# Learning binder design from swaps against a YkuK family protein

Target, a ribonuclease H-like YkuK family protein from Proteinivorax: MIAIKSITHGDVSLSQVCKLIKNYIQDDIDQNYEITIGTDSQNTSSTKAVIVIAIRRLGKGGIFFYDIRRVKKINNIKEKIYFETSLSLEIAQKLMTHLKIEELPCNLSIHIDIGKNGPTSRMIPEIVGWVKGCGFDCEIKPEATTASSIANKFSK

Starting minibinder, 68 residues: NMTDKEIRKIIKKDLKELFSRMNKKERKALKKLLKGMSLGFKAFVLGKMVELTDKQLKEFIKGLIKSQ

Computed backbone of the complex, before any changes:
């Protein structure tokens, strides 16, 4: 069972997250909504990964949820990117199943913390191909900032 | 916790399945990706790739070839 955290609501189940997202959208149905999912990880004695689900009213505020996973330390940067991507995809697929998001007036995208000029930029085609292959929109840096910024703050 | 022998058996099984869904160029690209990965992580990645549909796998491999 996945215990997802909310600053406002404490620990919640994935089904409760879906209910909270629906309520957030329904509270102001005429706004433009985007759901973004991103993961960041940091190493200490283990790898701490933070998966963020962010819901934005475009041009206004938003709410977010996060999940924390700890796994055996991953030292290889390519392995870390694959792992982070897999976690974002896992959560996104579960949201799609629970939320029936195609019926809501919002877009869902996965944010990948890879930039065109960064040290892992060569991986962009394979990671984007994976995410888009799974049926999700995909953003890289610099457009992919909100979810990965939140994930970075909690991964430390 | 799994032994190296058990992990290698899973890797062999998953590679056989994936290769049956790939052409020669695609198989070479996957082998190149796995080179340099730890044993346990090879098993992890292959397990994720096996879960993909043929369409999804094709899209991933297209990106992988472009990355190389």
């Amino acid at each position: 069972m996945i215990a997802i955290k909310s600053i406002t609501h404490g620990d919640v189940s994935l089904s409760q997250v879906c209910k909270l997202i629906k309520n957030y959208i329904q509270d102001d149905i005429d706004q433009n909504y985007e759901i973004t999912i991103g993961t960041d990880s940091q190493n200490t004695s283990s790898t701490k990964a933070v998966i963020v689900i962010a819901i934005r009213r475009l041009g206004k505020g938003g709410i977010f949820f996060y999940d924390i996973r700890r796994v055996k330390k991953i030292n290889n940067i390519k392995e870390k990117i694959y792992f982070e991507t897999s976690l974002s995809l896992e959560i996104a697929q579960k949201l799609m199943t629970h939320l029936k998001i195609e019926e809501l007036p919002c877009n869902l995208s996965i944010h990948i913390d890879i930039g065109k000029n960064g040290p892992t930029s060569r991986m962009i085609p394979e990671i984007v191909g994976w995410v888009k292959g799974c049926g999700f929109d995909c953003e890289i840096k610099p457009e992919a900032t909100t979810a990965s910024s939140i994930a970075n703050k909690f991964s430390k | 916790n799994m032994t190296d022998k058990e992990i290698r058996k899973i890797i062999k099984k998953d590679l056989k399945e994936l290769f049956s869904r790939m052409n020669k160029k695609e198989r070479k690209a996957l082998k190149k990706l796995l080179k340099g990965m730890s044993l346990g992580f090879k098993a992890f990645v292959l397990g994720k790739m096996v879960e993909l549909t043929d369409k999804q796998l094709k899209e991933f491999i297209k990106g992988l070839i472009k990355s190389q």

The site is a helical surface on the target, where the aromatic Tyr82, Phe83 and Trp130 lie alongside the acidic Glu79 and Glu126. The binder meets it mainly with helices 3 and 4.

Every structure and outcome here is computed, so even plausible effects on binding remain unmeasured predictions. All swaps are in the binder, and each design is compared with the parent sequence, the best one so far.

## Design 1: p.Phe41Ser

Problem: What happens when serine replaces Phe41 in helix 3?

Solution: The modelled interface deteriorates sharply. Phe41 packs against target Glu79, Tyr82 and Phe83, whereas the variant cannot be placed reliably. Serine probably leaves too much of that surface uncovered.

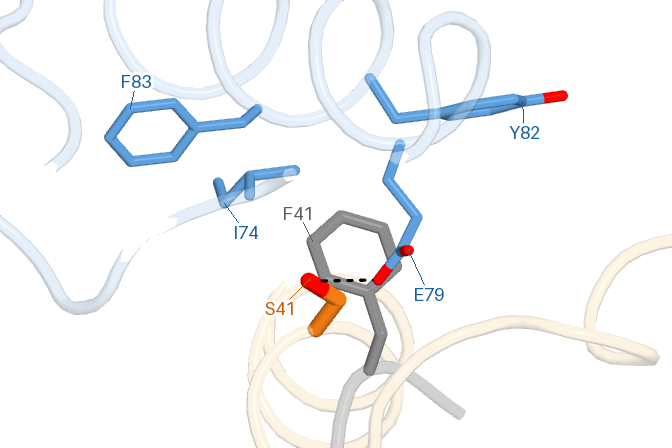
Close-up of p.Phe41Ser, with the old side chain gray, the new one orange and target Ile74, Glu79, Tyr82 and Phe83 blue. Only one of the repeated predictions is pictured each time, with dashes for its possible hydrogen bonds; a bond that most other predictions lack is treated as absent in the text.

## Design 2: p.Met37Arg and p.Glu59Asp

Problem: How does arginine at loop position 37 fare alongside aspartate in helix 4?

Solution: The pair is inferior by the score, and the binder docks differently. Met37 grazes target Glu79 and Tyr82, while Arg37 forms a salt bridge with target Asp40 but approaches the like-charged Lys48. Glu59 rests on target Gly129 and Gly133; Asp59 only brushes Ile7 and Thr8. Neither swap can be blamed separately.

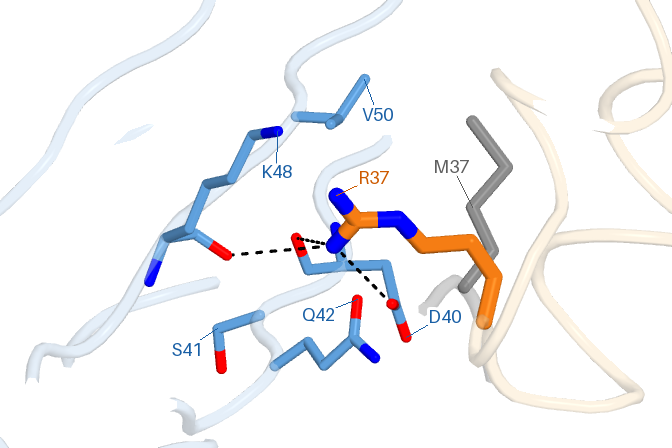
Close-up of p.Met37Arg near target Asp40, Lys48 and Val50, with the parent overlaid on the variant's pose.

## Design 3: p.Ser38Asp

Problem: What does a negative charge do at loop position 38?

Solution: It brings a large predicted loss. Ser38 hydrogen-bonds through its backbone to target Glu79, but with aspartate no dependable pose emerges. Repulsion between the carboxylates may contribute.

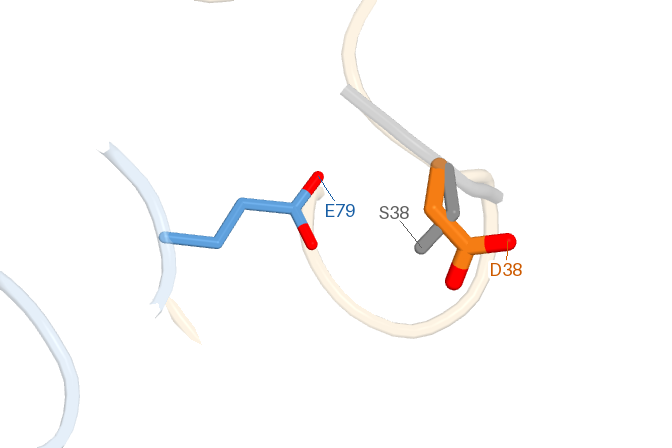
Close-up of p.Ser38Asp with target Glu79.

## Design 4: p.Phe41Leu and p.Leu52Ile

Problem: What follows from exchanging hydrophobic side chains in helix 3 and the next loop?

Solution: This design is far inferior by the score. Phe41's packing on the target's aromatic patch and Leu52's on target Trp130 give way to an uncertain placement. Shape may matter beyond hydrophobicity, though the swaps are not separated.

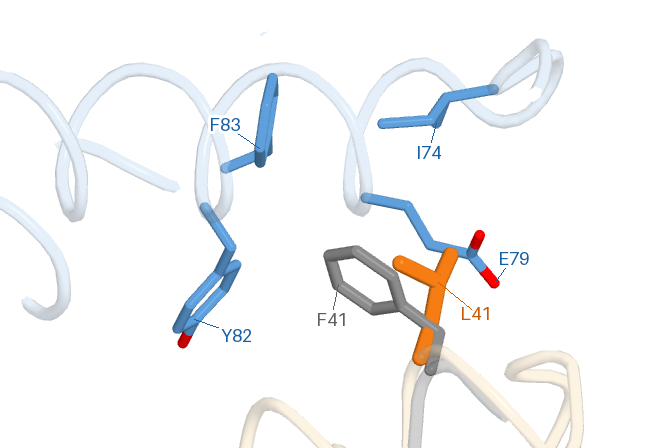
Close-up of p.Phe41Leu near target Glu79, Tyr82 and Phe83, with the variant overlaid on the parent's pose.

## Design 5: p.Leu64Ser

Problem: How does helix 4 respond to serine at position 64?

Solution: The predicted loss is large. Leu64 lies against target Glu126, and the serine variant has no trustworthy pose. Glutamate's carbon stem offers a packing surface, which leucine presumably covers better.

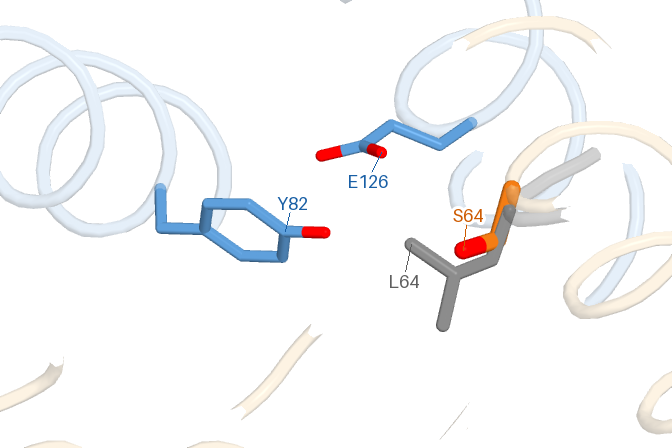
Close-up of p.Leu64Ser with target Tyr82 and Glu126.

## Design 6: p.Phe60Ser and p.Ser67Asn

Problem: What comes of placing serine and asparagine together in helix 4?

Solution: The design is about level by the score, but its pose changes. Phe60 packs on target Tyr82, Glu126 and Trp130, and Ser67 hydrogen-bonds to target Arg122 and Glu126. Their replacements merely skim another region, including target Phe64 and Tyr66. The tie therefore does not show that the original contacts are dispensable, and the parent stays.

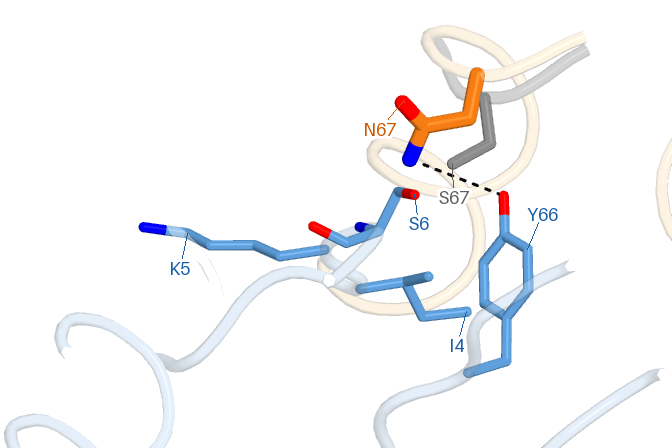
Close-up of p.Ser67Asn near target Lys5, Ser6 and Tyr66, with the parent overlaid on the variant's pose.

## Design 7: p.Phe41His

Problem: How does histidine compare with phenylalanine at position 41?

Solution: The modelled interface deteriorates severely, and the binder's position becomes uncertain. Histidine keeps a ring, but a smaller, more polar one that probably suits target Tyr82 and Phe83 less well.

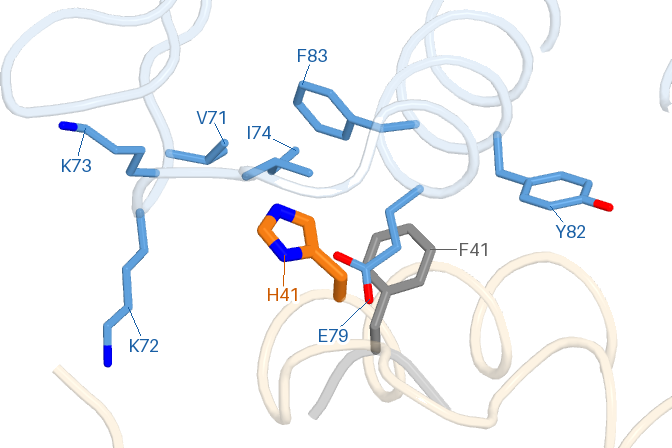
Close-up of p.Phe41His with target Glu79, Tyr82 and Phe83.

## Design 8: p.Gly63Ile

Problem: What is the effect of giving position 63 in helix 4 a branched side chain?

Solution: A large predicted loss follows. Gly63 comes close enough to target Glu126 for a hydrogen bond between backbones, whereas Ile63 yields no convincing complex. The added bulk likely blocks that approach.

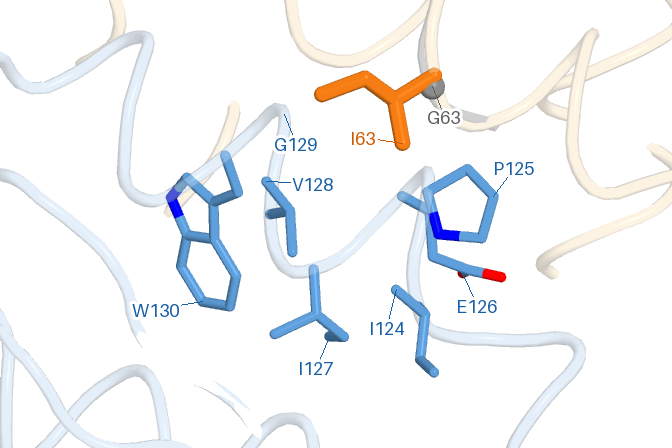
Close-up of p.Gly63Ile near target Pro125, Glu126 and Gly129, with the variant overlaid on the parent's pose.

## Design 9: p.Val45Ile

Problem: What does one more carbon do at position 45 in helix 3?

Solution: The modelled interface improves. Val45 hardly reaches target Tyr82, while Ile45 packs on both Tyr82 and Trp130, apparently filling space beside the rings. Although binder Met49 loses its contact with Trp130, this becomes the parent sequence.

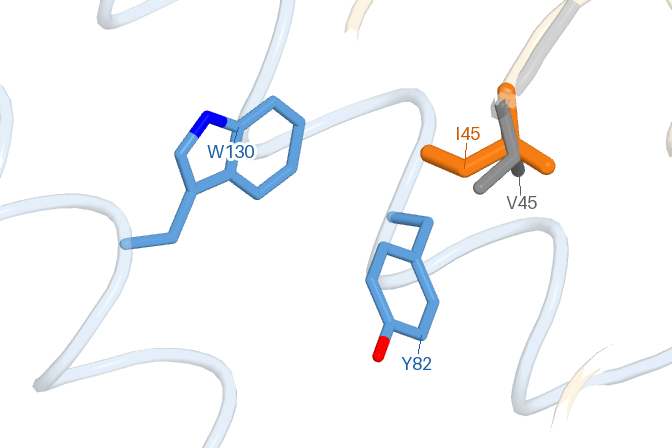
Close-up of p.Val45Ile with target Tyr82 and Trp130.

## Design 10: p.Ser67Lys

Problem: How does a long, positive side chain fare at position 67 in helix 4?

Solution: It is far inferior by the score. Ser67 hydrogen-bonds to the backbone of target Arg122 and to both backbone and side chain of Glu126. With lysine, no reliable pose is found, suggesting that a close fit matters more here than complementary charge.

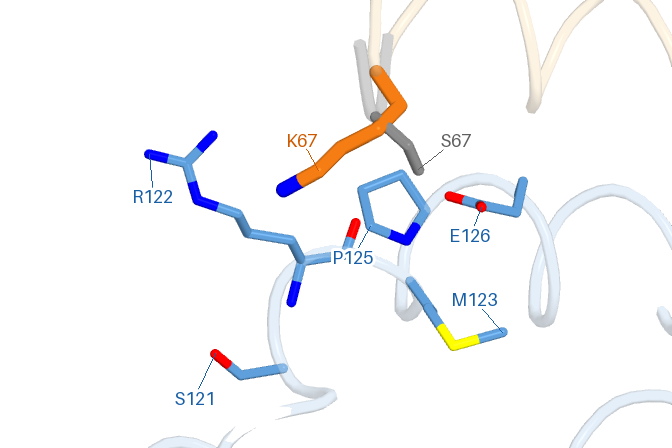
Close-up of p.Ser67Lys with target Arg122, Pro125 and Glu126.

## Design 11: p.Ser38His

Problem: What happens with histidine at loop position 38?

Solution: The modelled interface deteriorates greatly. In this parent, Ser38 bonds to target Glu79 through both backbone and side chain. His38 keeps only the backbone bond, and new packing of binder Met37 on Glu79 does not compensate. Together with the aspartate result, this points to a preference for a small, neutral hydrogen-bond donor.

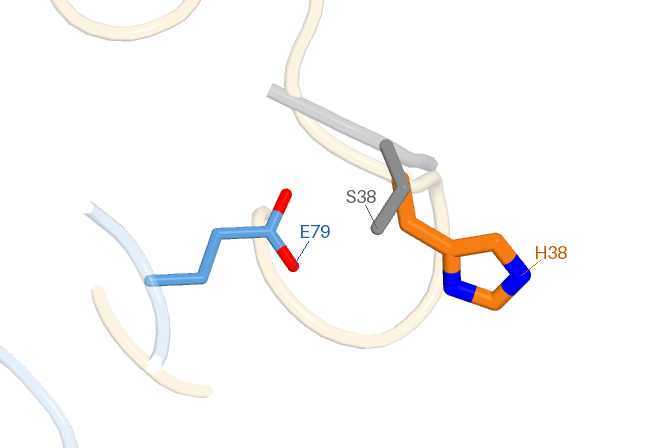
Close-up of p.Ser38His with target Glu79.

## Design 12: p.Lys42Gln

Problem: What does removing the positive charge at position 42 in helix 3 do?

Solution: It gives a large predicted gain and a new parent sequence. Neither lysine nor glutamine touches the target consistently, so direct contacts do not explain it. Elsewhere, binder Gly36 gains a backbone hydrogen bond to target Asn76, and binder Met49 returns to Trp130, hinting at an indirect effect.

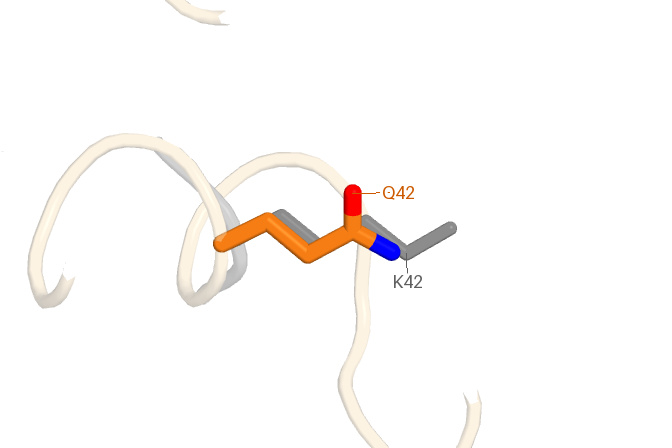
Close-up of p.Lys42Gln, with no target residue near enough to be drawn.

## Design 13: p.Phe41Gln and p.Phe44His

Problem: How does helix 3 fare with polar residues at positions 41 and 44?

Solution: The predicted loss is severe. Phe41 covers target Glu79, Tyr82 and Phe83, and Phe44 meets target Ser86, but the variant has no well-defined placement. Reduced nonpolar packing is a plausible cause, with each swap's share unknown.

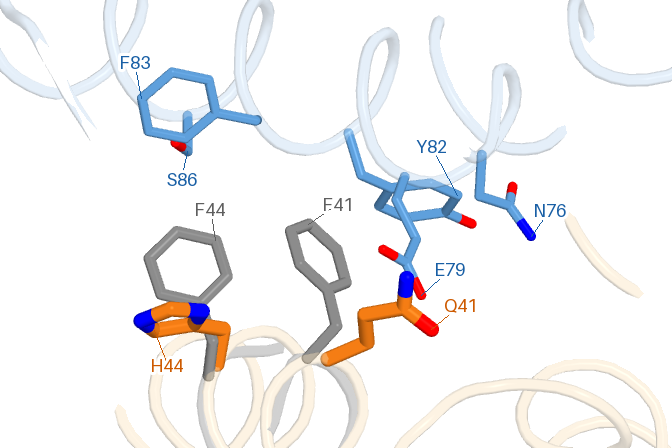
Close-up of p.Phe41Gln and p.Phe44His near target Tyr82, Phe83 and Ser86, with the variant overlaid on the parent's pose.

## Design 14: p.Met37Phe and p.Glu59Val

Problem: What results from phenylalanine at loop position 37 combined with valine in helix 4?

Solution: The pair is superior by the score, and both swaps enter the parent sequence. Met37 packs on target Tyr82, while Phe37 also spreads over Lys78 and Glu79. Val59 covers target Gly129 and Gly133 as glutamate does, without the charge, and binder Gln56 gains target Cys134. Broader nonpolar coverage may explain the result, but the credit belongs to the pair.

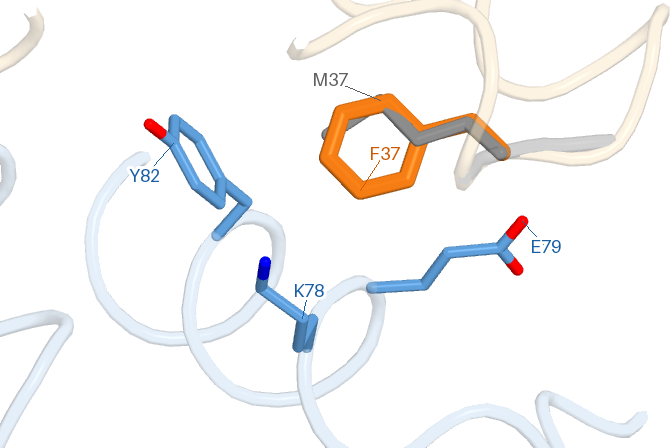
Close-up of p.Met37Phe with target Lys78, Glu79 and Tyr82.

## Design 15: p.Phe41Trp

Problem: How does a larger aromatic ring system fare at position 41?

Solution: Tryptophan is inferior by the score. It keeps target Glu79 and Phe83 and reaches Ile74, but gives up Tyr82. Binder Phe44 also loses target Phe83, and binder Gln56 loses Cys134, so the extra bulk seems to disturb the wider fit.

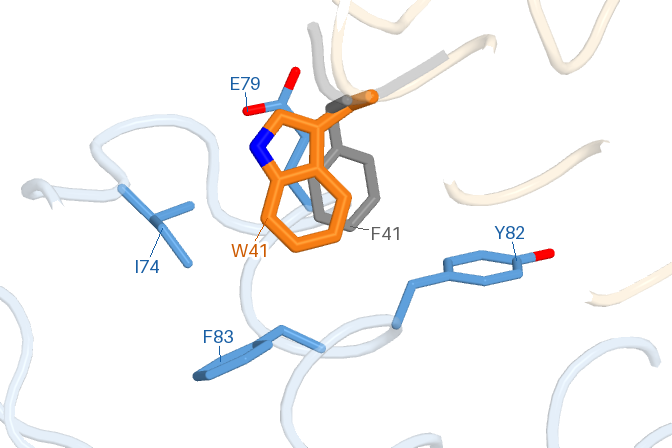
Close-up of p.Phe41Trp with target Ile74, Glu79, Tyr82 and Phe83.

## Design 16: p.Val59Ala

Problem: What does shortening the side chain at position 59 do?

Solution: The score is essentially unchanged, and the parent stays. Val59 packs on target Gly129 and Gly133, which Ala59 only grazes. Packing of binder Met49 on target Trp130 and binder Ser67 on Glu126 also lapses. Valine's extra bulk appears to add little.

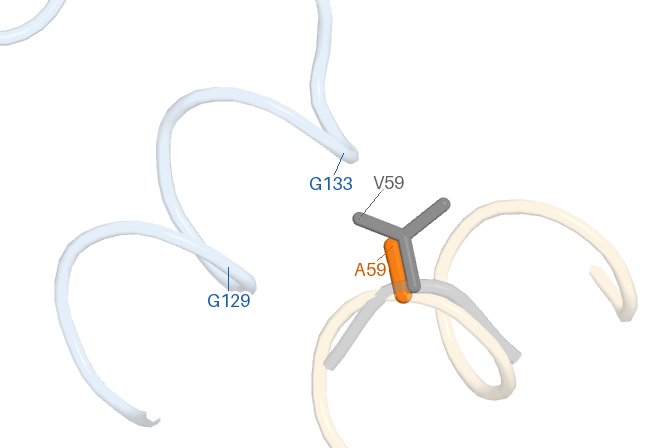
Close-up of p.Val59Ala with target Gly129 and Gly133.

## The resulting binder

Design 14 is the best overall, carrying p.Met37Phe, p.Lys42Gln, p.Val45Ile and p.Glu59Val. It is far superior to the start by the score, and its interface is predicted with confidence.

Final sequence: NMTDKEIRKIIKKDLKELFSRMNKKERKALKKLLKGFSLGFQAFILGKMVELTDKQLKVFIKGLIKSQ

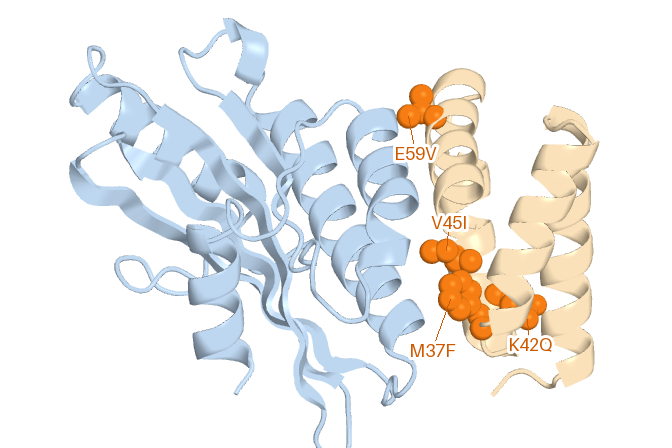
The final complex, with the target pale blue, the binder pale orange and side chains that differ from the start as orange spheres.

## What this target wants from a binder

The predictions favor well-fitted nonpolar side chains over target Tyr82, Phe83 and Trp130. Binder Phe41 is central, and Ile45 is preferred to valine. Phe44, Leu52 and Phe60 also cover this surface, though none is changed alone. Phe37 is favored in combination with Val59, where alanine serves about equally well.

At the acidic residues, the models favor small side chains and close hydrogen bonds: binder Ser38 at target Glu79, and binder Gly63 and Ser67 at target Glu126, with Leu64 packing alongside. Away from direct contact, they prefer glutamine to lysine at binder position 42.

The changes to avoid in the binder, by these predictions, are smaller, more polar or bulkier residues at 41, aspartate or histidine at 38, bulk at 63, serine at 64 and lysine at 67.